Sequence replacements in a minibinder against ribosomal protein uL10

The target is the large ribosomal subunit protein uL10 from Verrucomicrobiota. The site is mostly helical and lies toward the C-terminal end of the chain shown, where leucines and valines form a long nonpolar surface with charged side chains scattered along it.

Target sequence: MNADKQLIIDGILERLNSSPFVIVTEYTGITVKQFSELRRRLRETGARCEVAKNSFVKRAFHAVNAPTEIDATLKGQNAIVTGESDICAAAKVLRDFAKESSKGAIRSGLLDGVFLSADDVRGLADLPPRPVLLAQLLGVLQAPGAKLVRTINEPGTALARVLKAKADKDAA

The binder has 64 residues, arranged as two helices joined by a loop.

Starting sequence: DRRRKEELLERARRILQELFIEAEKRFKKEYGGRASPPVERVFYRQLSEILDELYRAFEKELEQ

All structures and binding effects described here are computed, not measured. Each round alters the parent sequence, meaning the best design so far, and is judged against it.

At the start, the binder's first helix lays Leu8, Ile15, Leu16 and Leu19 along a surface that includes target Val140, Leu141, Pro155 and Leu159. Its second helix runs from target Leu116, past Leu127 and Leu133, to Val162.

In round 1, the binder is altered by F43Y, and its predicted grip on the target tightens. Phe43, in the binder's second helix, only grazes target Leu127, whereas tyrosine settles against it. The replacement keeps the aromatic ring and adds a hydroxyl, but no hydrogen bond to the target appears, so closer packing is the likelier explanation. F43Y enters the parent sequence.

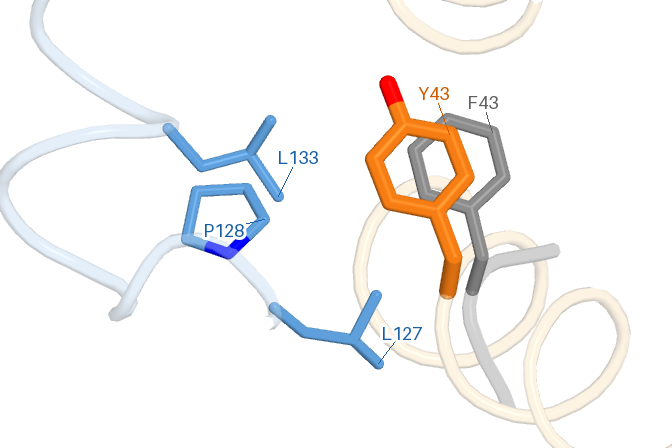
F43Y beside target Leu127, Pro128 and Leu133, with the old side chain in gray, the new one in orange and target residues in blue. Only one of the repeated predictions is pictured each time, with dashes for its possible hydrogen bonds; the discussion ignores those that don't recur across predictions.

Round 2 changes the binder by R11V, V39Y and L47Y. What follows is a large impairment of predicted binding. Binder Val39 sits against target Asp120, Gly123, Leu124 and Leu127. Tyrosine there loses Asp120, and the binder's Phe27 and Tyr31 also give up contacts. A glycine in a target helix lets a partner approach closely, so a bulky ring may wedge the chains apart. Binder Val11 adds target Ile152 and binder Tyr47 hydrogen bonds to target Gln136, yet either could share the blame. All three are dropped.

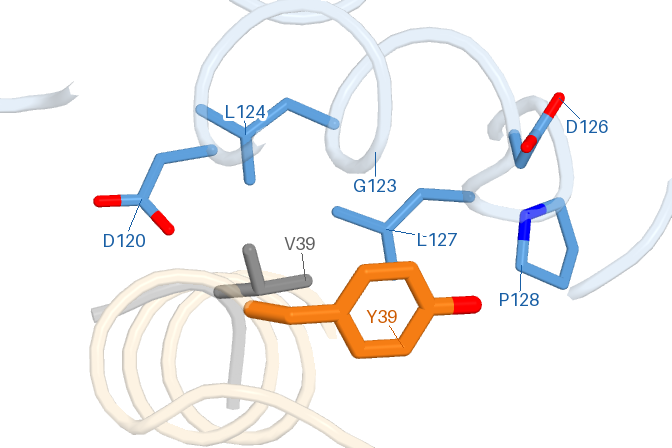
V39Y among target Asp120, Gly123, Leu124 and Leu127.

In round 3, Q46M, S48T and L54T, applied together, yield a binder predicted to be tighter. All lie in the second helix. Binder Gln46 makes only glancing contacts, while methionine rests on target Arg130 and Leu133, a flexible nonpolar chain that plausibly suits this patch better than an amide. Binder Thr54 keeps the leucine's contacts with target Val162 and Leu163 but loses Lys166, and position 48 has no lasting partner before or after. Met46 is the most visible gain, though its effect is not isolated. All three are carried forward.

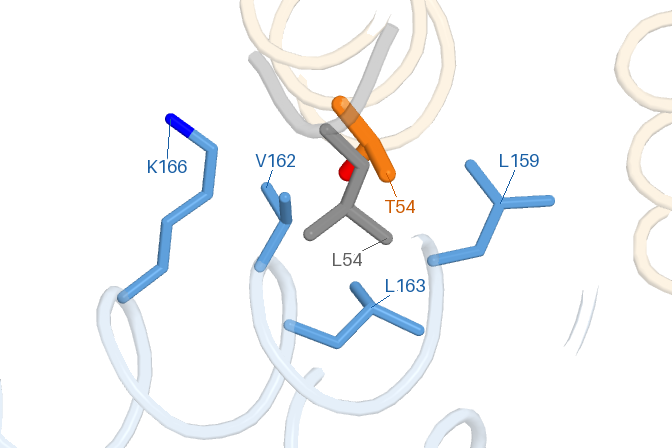
L54T next to target Leu159, Val162, Leu163 and Lys166.

The round 4 variant, with L16H, F27L and F58Y, is expected to lose affinity for the target. Binder Phe27 leans on target Leu127, and the smaller leucine no longer holds that contact. Binder His16 still meets target Leu159, and binder Tyr58 still meets target Pro155, Ala158 and Leu159, but both bring polar groups to a nonpolar patch. The cost could come from lost packing, from burying those groups, or both. The parent sequence stands.

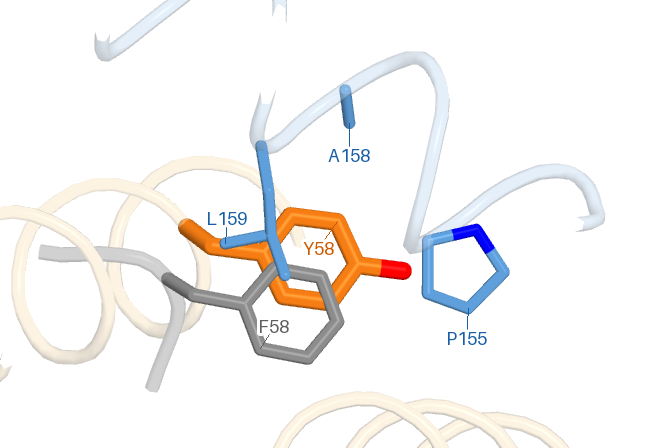
F58Y with target Pro155, Ala158 and Leu159.

In round 5, E61M produces modelled binding equivalent to that of the parent sequence. Near the end of the binder's second helix, Glu61 just brushes target Val162. Methionine skims target Ala158 and Arg161 as well, apparently too lightly to bury much surface. It is not kept.

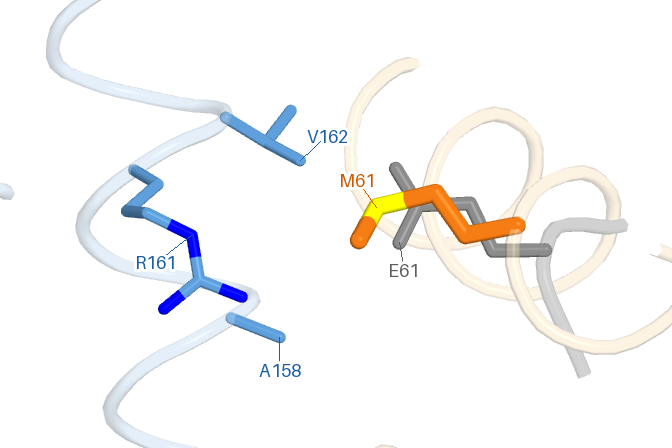
E61M near target Ala158, Arg161 and Val162.

Round 6 alters the binder by I15L and P38A, and its computed grip loosens. Leucine at binder position 15 holds on to target Pro155 and Leu159 but trades Ile152 for Leu148. At the start of the binder's second helix, Pro38 lies against target Leu116, which alanine hardly reaches. Either the altered branching or the lost proline contact could be responsible. Both replacements are discarded.

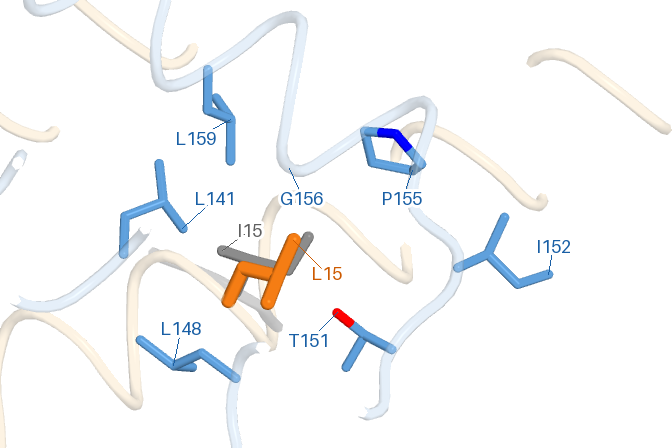
I15L among target Leu148, Ile152, Pro155 and Leu159.

Round 7 changes the binder by L16F, V39L and V42T, and a steep fall in predicted binding follows. Binder Leu39 retains target Gly123 and Leu124 but loses Asp120 and Leu127, suggesting that even a modestly longer side chain fits poorly here. Binder Thr42 keeps valine's shape and its contacts with target Leu124 and Leu127, but presents them with a hydroxyl in place of a methyl. Binder Phe16 stays on target Leu159. The three effects cannot be separated, and the set is dropped.

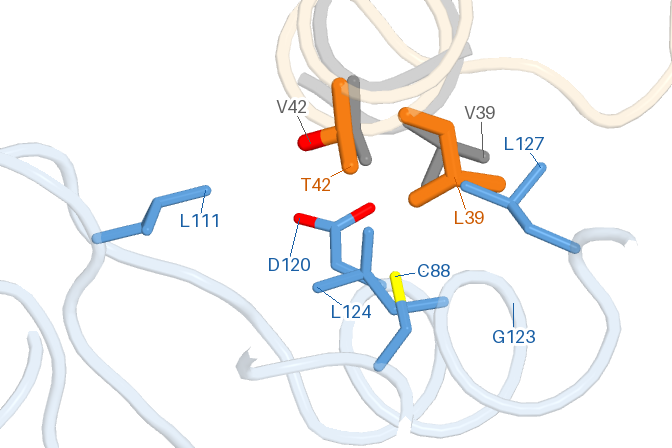
V39L and V42T with target Asp120, Gly123, Leu124 and Leu127.

The F27G and I50V variant of round 8 is predicted to lose affinity. Glycine removes the binder ring that meets target Leu127, and it also tends to destabilize helices. Binder Ile50 spans target Arg130, Leu133, Leu134 and Leu137, while valine, one carbon smaller, reaches only the latter two. Both replacements take nonpolar bulk away from target leucines, which probably accounts for the loss. Neither is retained.

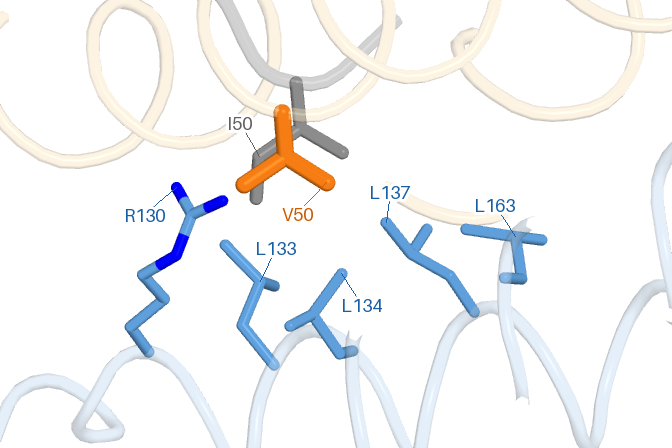
I50V facing target Arg130, Leu133, Leu134 and Leu137.

In round 9, R14Q yields a binder computed to be on a par with the parent sequence. Neither side chain at this first-helix position makes a persistent contact with the target, which fits the lack of effect. The binder keeps Arg14.

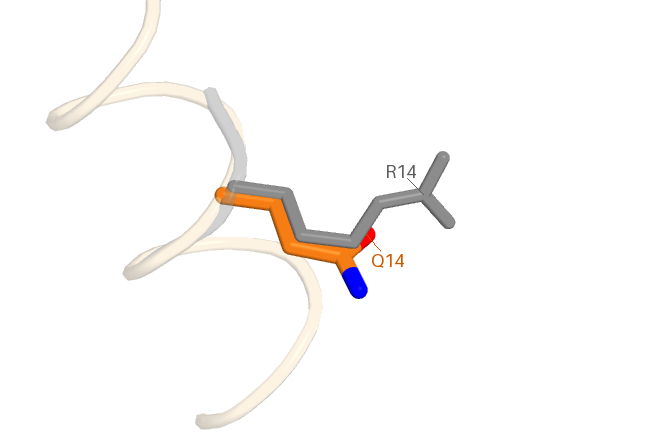
R14Q, with no target residue near enough to be drawn.

Round 10 compares R45K with the parent sequence and finds equivalent predicted binding. Arg45, in the binder's second helix, forms a salt bridge with target Asp112, and lysine preserves it, so either positive side chain seems to serve. A new hydrogen bond from binder Arg11 to target Asn153 brings no evident benefit. The replacement is not adopted.

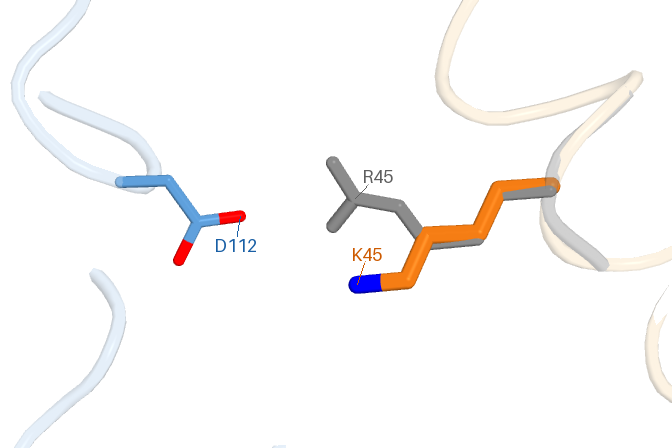
R45K opposite target Asp112.

In round 11, the binder is altered by A12L, V39E and M46I, and its predicted grip is greatly loosened. The variant cannot be placed reliably on the target, so there are no new contacts to interpret. In the parent sequence, binder Ala12 lies lightly by target Pro155 and Leu159, and binder Met46 covers target Arg130 and Leu133. Glutamate in place of binder Val39 would put a negative charge beside target Asp120 and two leucines, a plausible but unproven cause. None is carried forward.

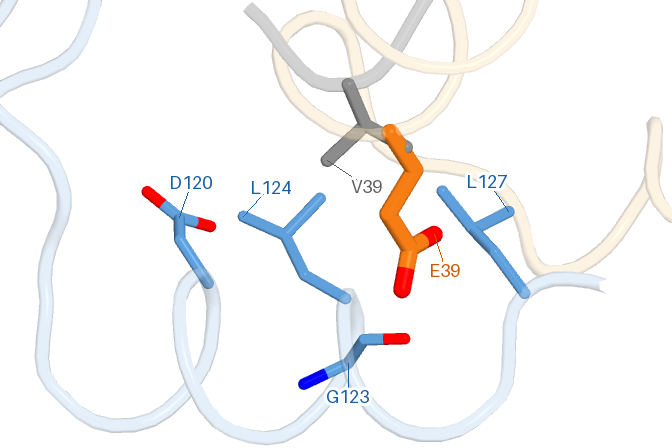
V39E with target Asp120, Gly123, Leu124 and Leu127.

Round 12 changes the binder by R11K, with no net effect on modelled binding. Arginine and lysine both rest on target Pro155 from the first helix, presumably through their hydrocarbon stems, so the particular charged tip seems to matter little. The parent sequence is unchanged.

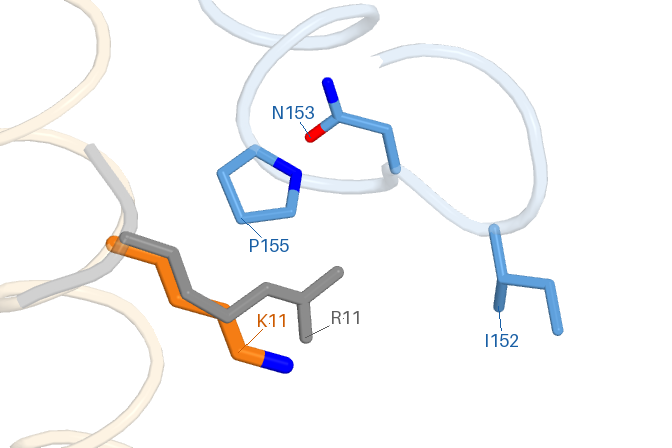
R11K beside target Ile152, Asn153 and Pro155.

In round 13, E18F, L19Y and Y31M yield a binder predicted to match the parent sequence. Binder Phe18 lies on target Val140, where glutamate only grazes target Leu148. Binder Tyr19 keeps target Leu137 and Val140, exchanges Leu141 for Gln136, and hydrogen bonds to the backbone of Leu133. Binder Met31 meets target Gly123 and Asp126 but lacks the tyrosine's hydrogen bond to the Asp126 backbone. Elsewhere, binder Arg26 gains a hydrogen bond to target Gln136, while binder Glu22, Tyr43 and Leu47 lose packing. Gains and losses may cancel, and the set is left aside.

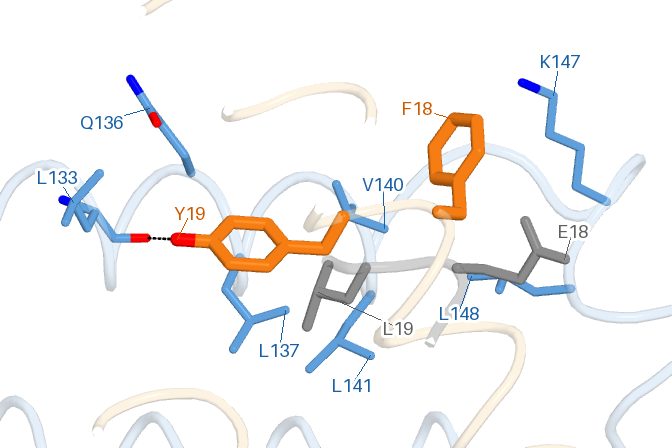
L19Y and E18F near target Leu133, Gln136, Leu137, Val140 and Leu148.

The Y31P variant of round 14 is expected to keep about the affinity of the parent sequence. Tyr31, late in the binder's first helix, touches target Asp126 and Leu127 and hydrogen bonds to the Asp126 backbone. Proline does none of this, and binder Met46 shifts onto target Leu127. The tyrosine's contacts thus appear dispensable, perhaps because the shift compensates. With nothing gained, the binder retains Tyr31.

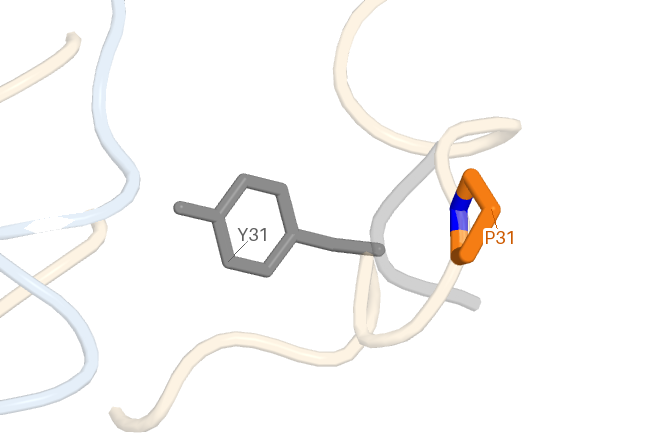
Y31P, with the old binder laid onto the new pose and no target residue close enough to be drawn.

In round 15, R11A and A23M produce tighter predicted binding than the parent sequence. Ala23, in the binder's first helix, scarcely reaches target Leu137, whereas methionine extends onto both Gln136 and Leu137, probably filling unused space. Binder Ala11 maintains the contact with target Pro155 using a small, helix-favoring side chain. Binder Ala12 and Tyr43 gain target Leu159 and Pro128, respectively, while binder Met46 moves from target Arg130 and Leu133 to Leu127. The credit belongs to the pair, and both join the parent sequence.

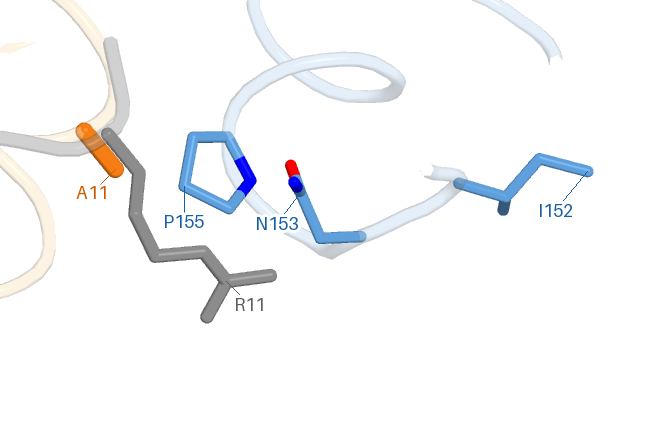
R11A beside target Ile152, Asn153 and Pro155.

Round 16 alters the binder by R34L, R41N and E61I, and its computed grip stays much as it was. Binder position 34, in the loop, has no stable target partner either way, and binder Asn41 gives up only a faint touch on target Val114. Binder Glu61 forms a salt bridge with target Arg161 in the current parent sequence, which isoleucine swaps for a light contact with Val162. That bridge seems to add little, as is common for exposed ion pairs. None is kept.

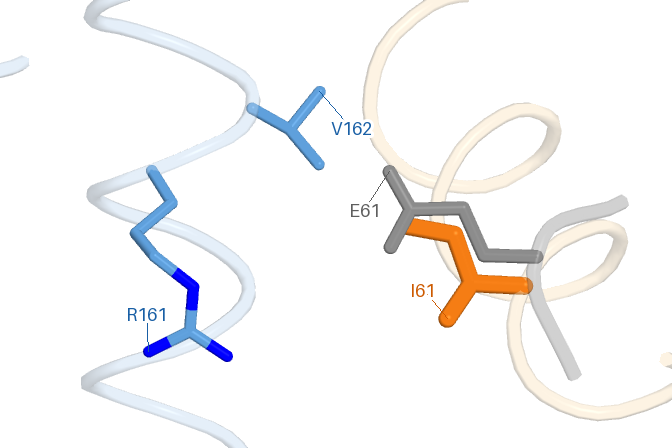
E61I near target Arg161 and Val162.

Round 17 changes the binder by D1S, E6R and P38K, and no net effect on binding is predicted. Binder positions 1 and 6 do not engage the target before or after. Binder Lys38 preserves the proline's contact with target Leu116 and adds packing against Val114, a hydrogen bond to the Phe115 backbone and a salt bridge with Asp120. Binder Ile15 meanwhile loses target Leu148. The contacts alone do not explain why these additions bring no gain, and the parent sequence stands.

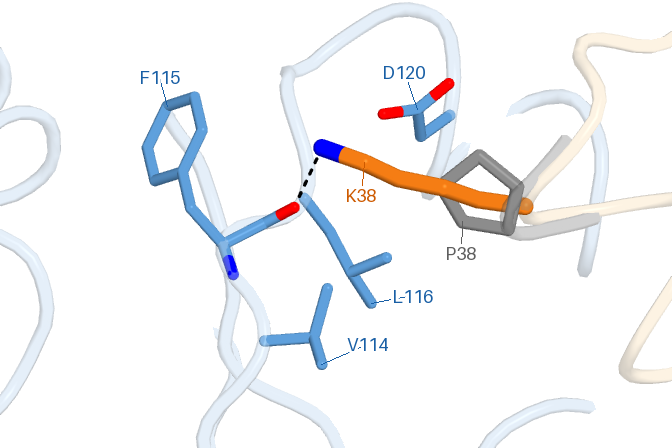
P38K with target Val114, Phe115, Leu116 and Asp120.

The best design is the one from round 15, carrying R11A, A23M, F43Y, Q46M, S48T and L54T. It is predicted to bind far better than the starting sequence, and its interface is modelled with confidence.

Final sequence: DRRRKEELLEAARRILQELFIEMEKRFKKEYGGRASPPVERVYYRMLTEILDETYRAFEKELEQ

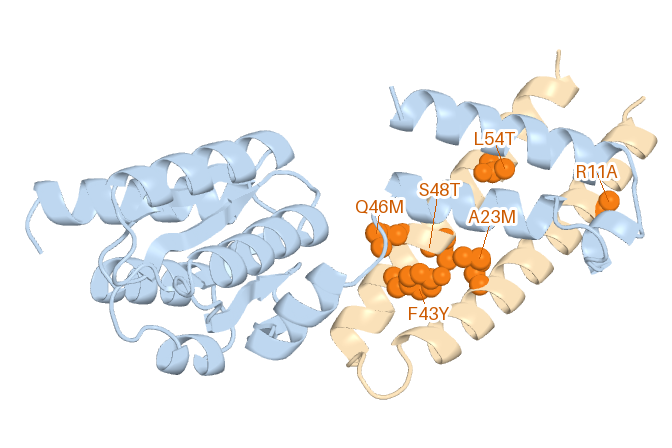
The whole final complex, with the target in pale blue, the binder in pale orange and the side chains that differ from the start as orange spheres.

Against this target, the predictions favor closely fitted, mostly nonpolar side chains along both binder helices. Around target Gly123, Leu124 and Leu127, they favor compact valines at binder positions 39 and 42, phenylalanine at 27 and tyrosine at 43, the only replacement to help when made alone. Across target Leu127 to Leu137, they favor isoleucine at binder position 50 and methionines at 23 and 46, each methionine having arrived with other changes. Around target Pro155 and Leu159, the preferred binder has Ala11, Ile15, Leu16 and Phe58. Either arginine or lysine at binder position 45 pairs with target Asp112.

The predictions argue most strongly against a larger or charged residue at binder position 39, which features in every large loss, although never alone. They also disfavor combinations that shrink binder positions 27, 38 or 50, or that put polar groups at 16, 42 or 58. Binder positions 14, 31 and 61 tolerate the replacements tried without benefiting, and extra hydrogen bonds or salt bridges are no guarantee of tighter predicted binding.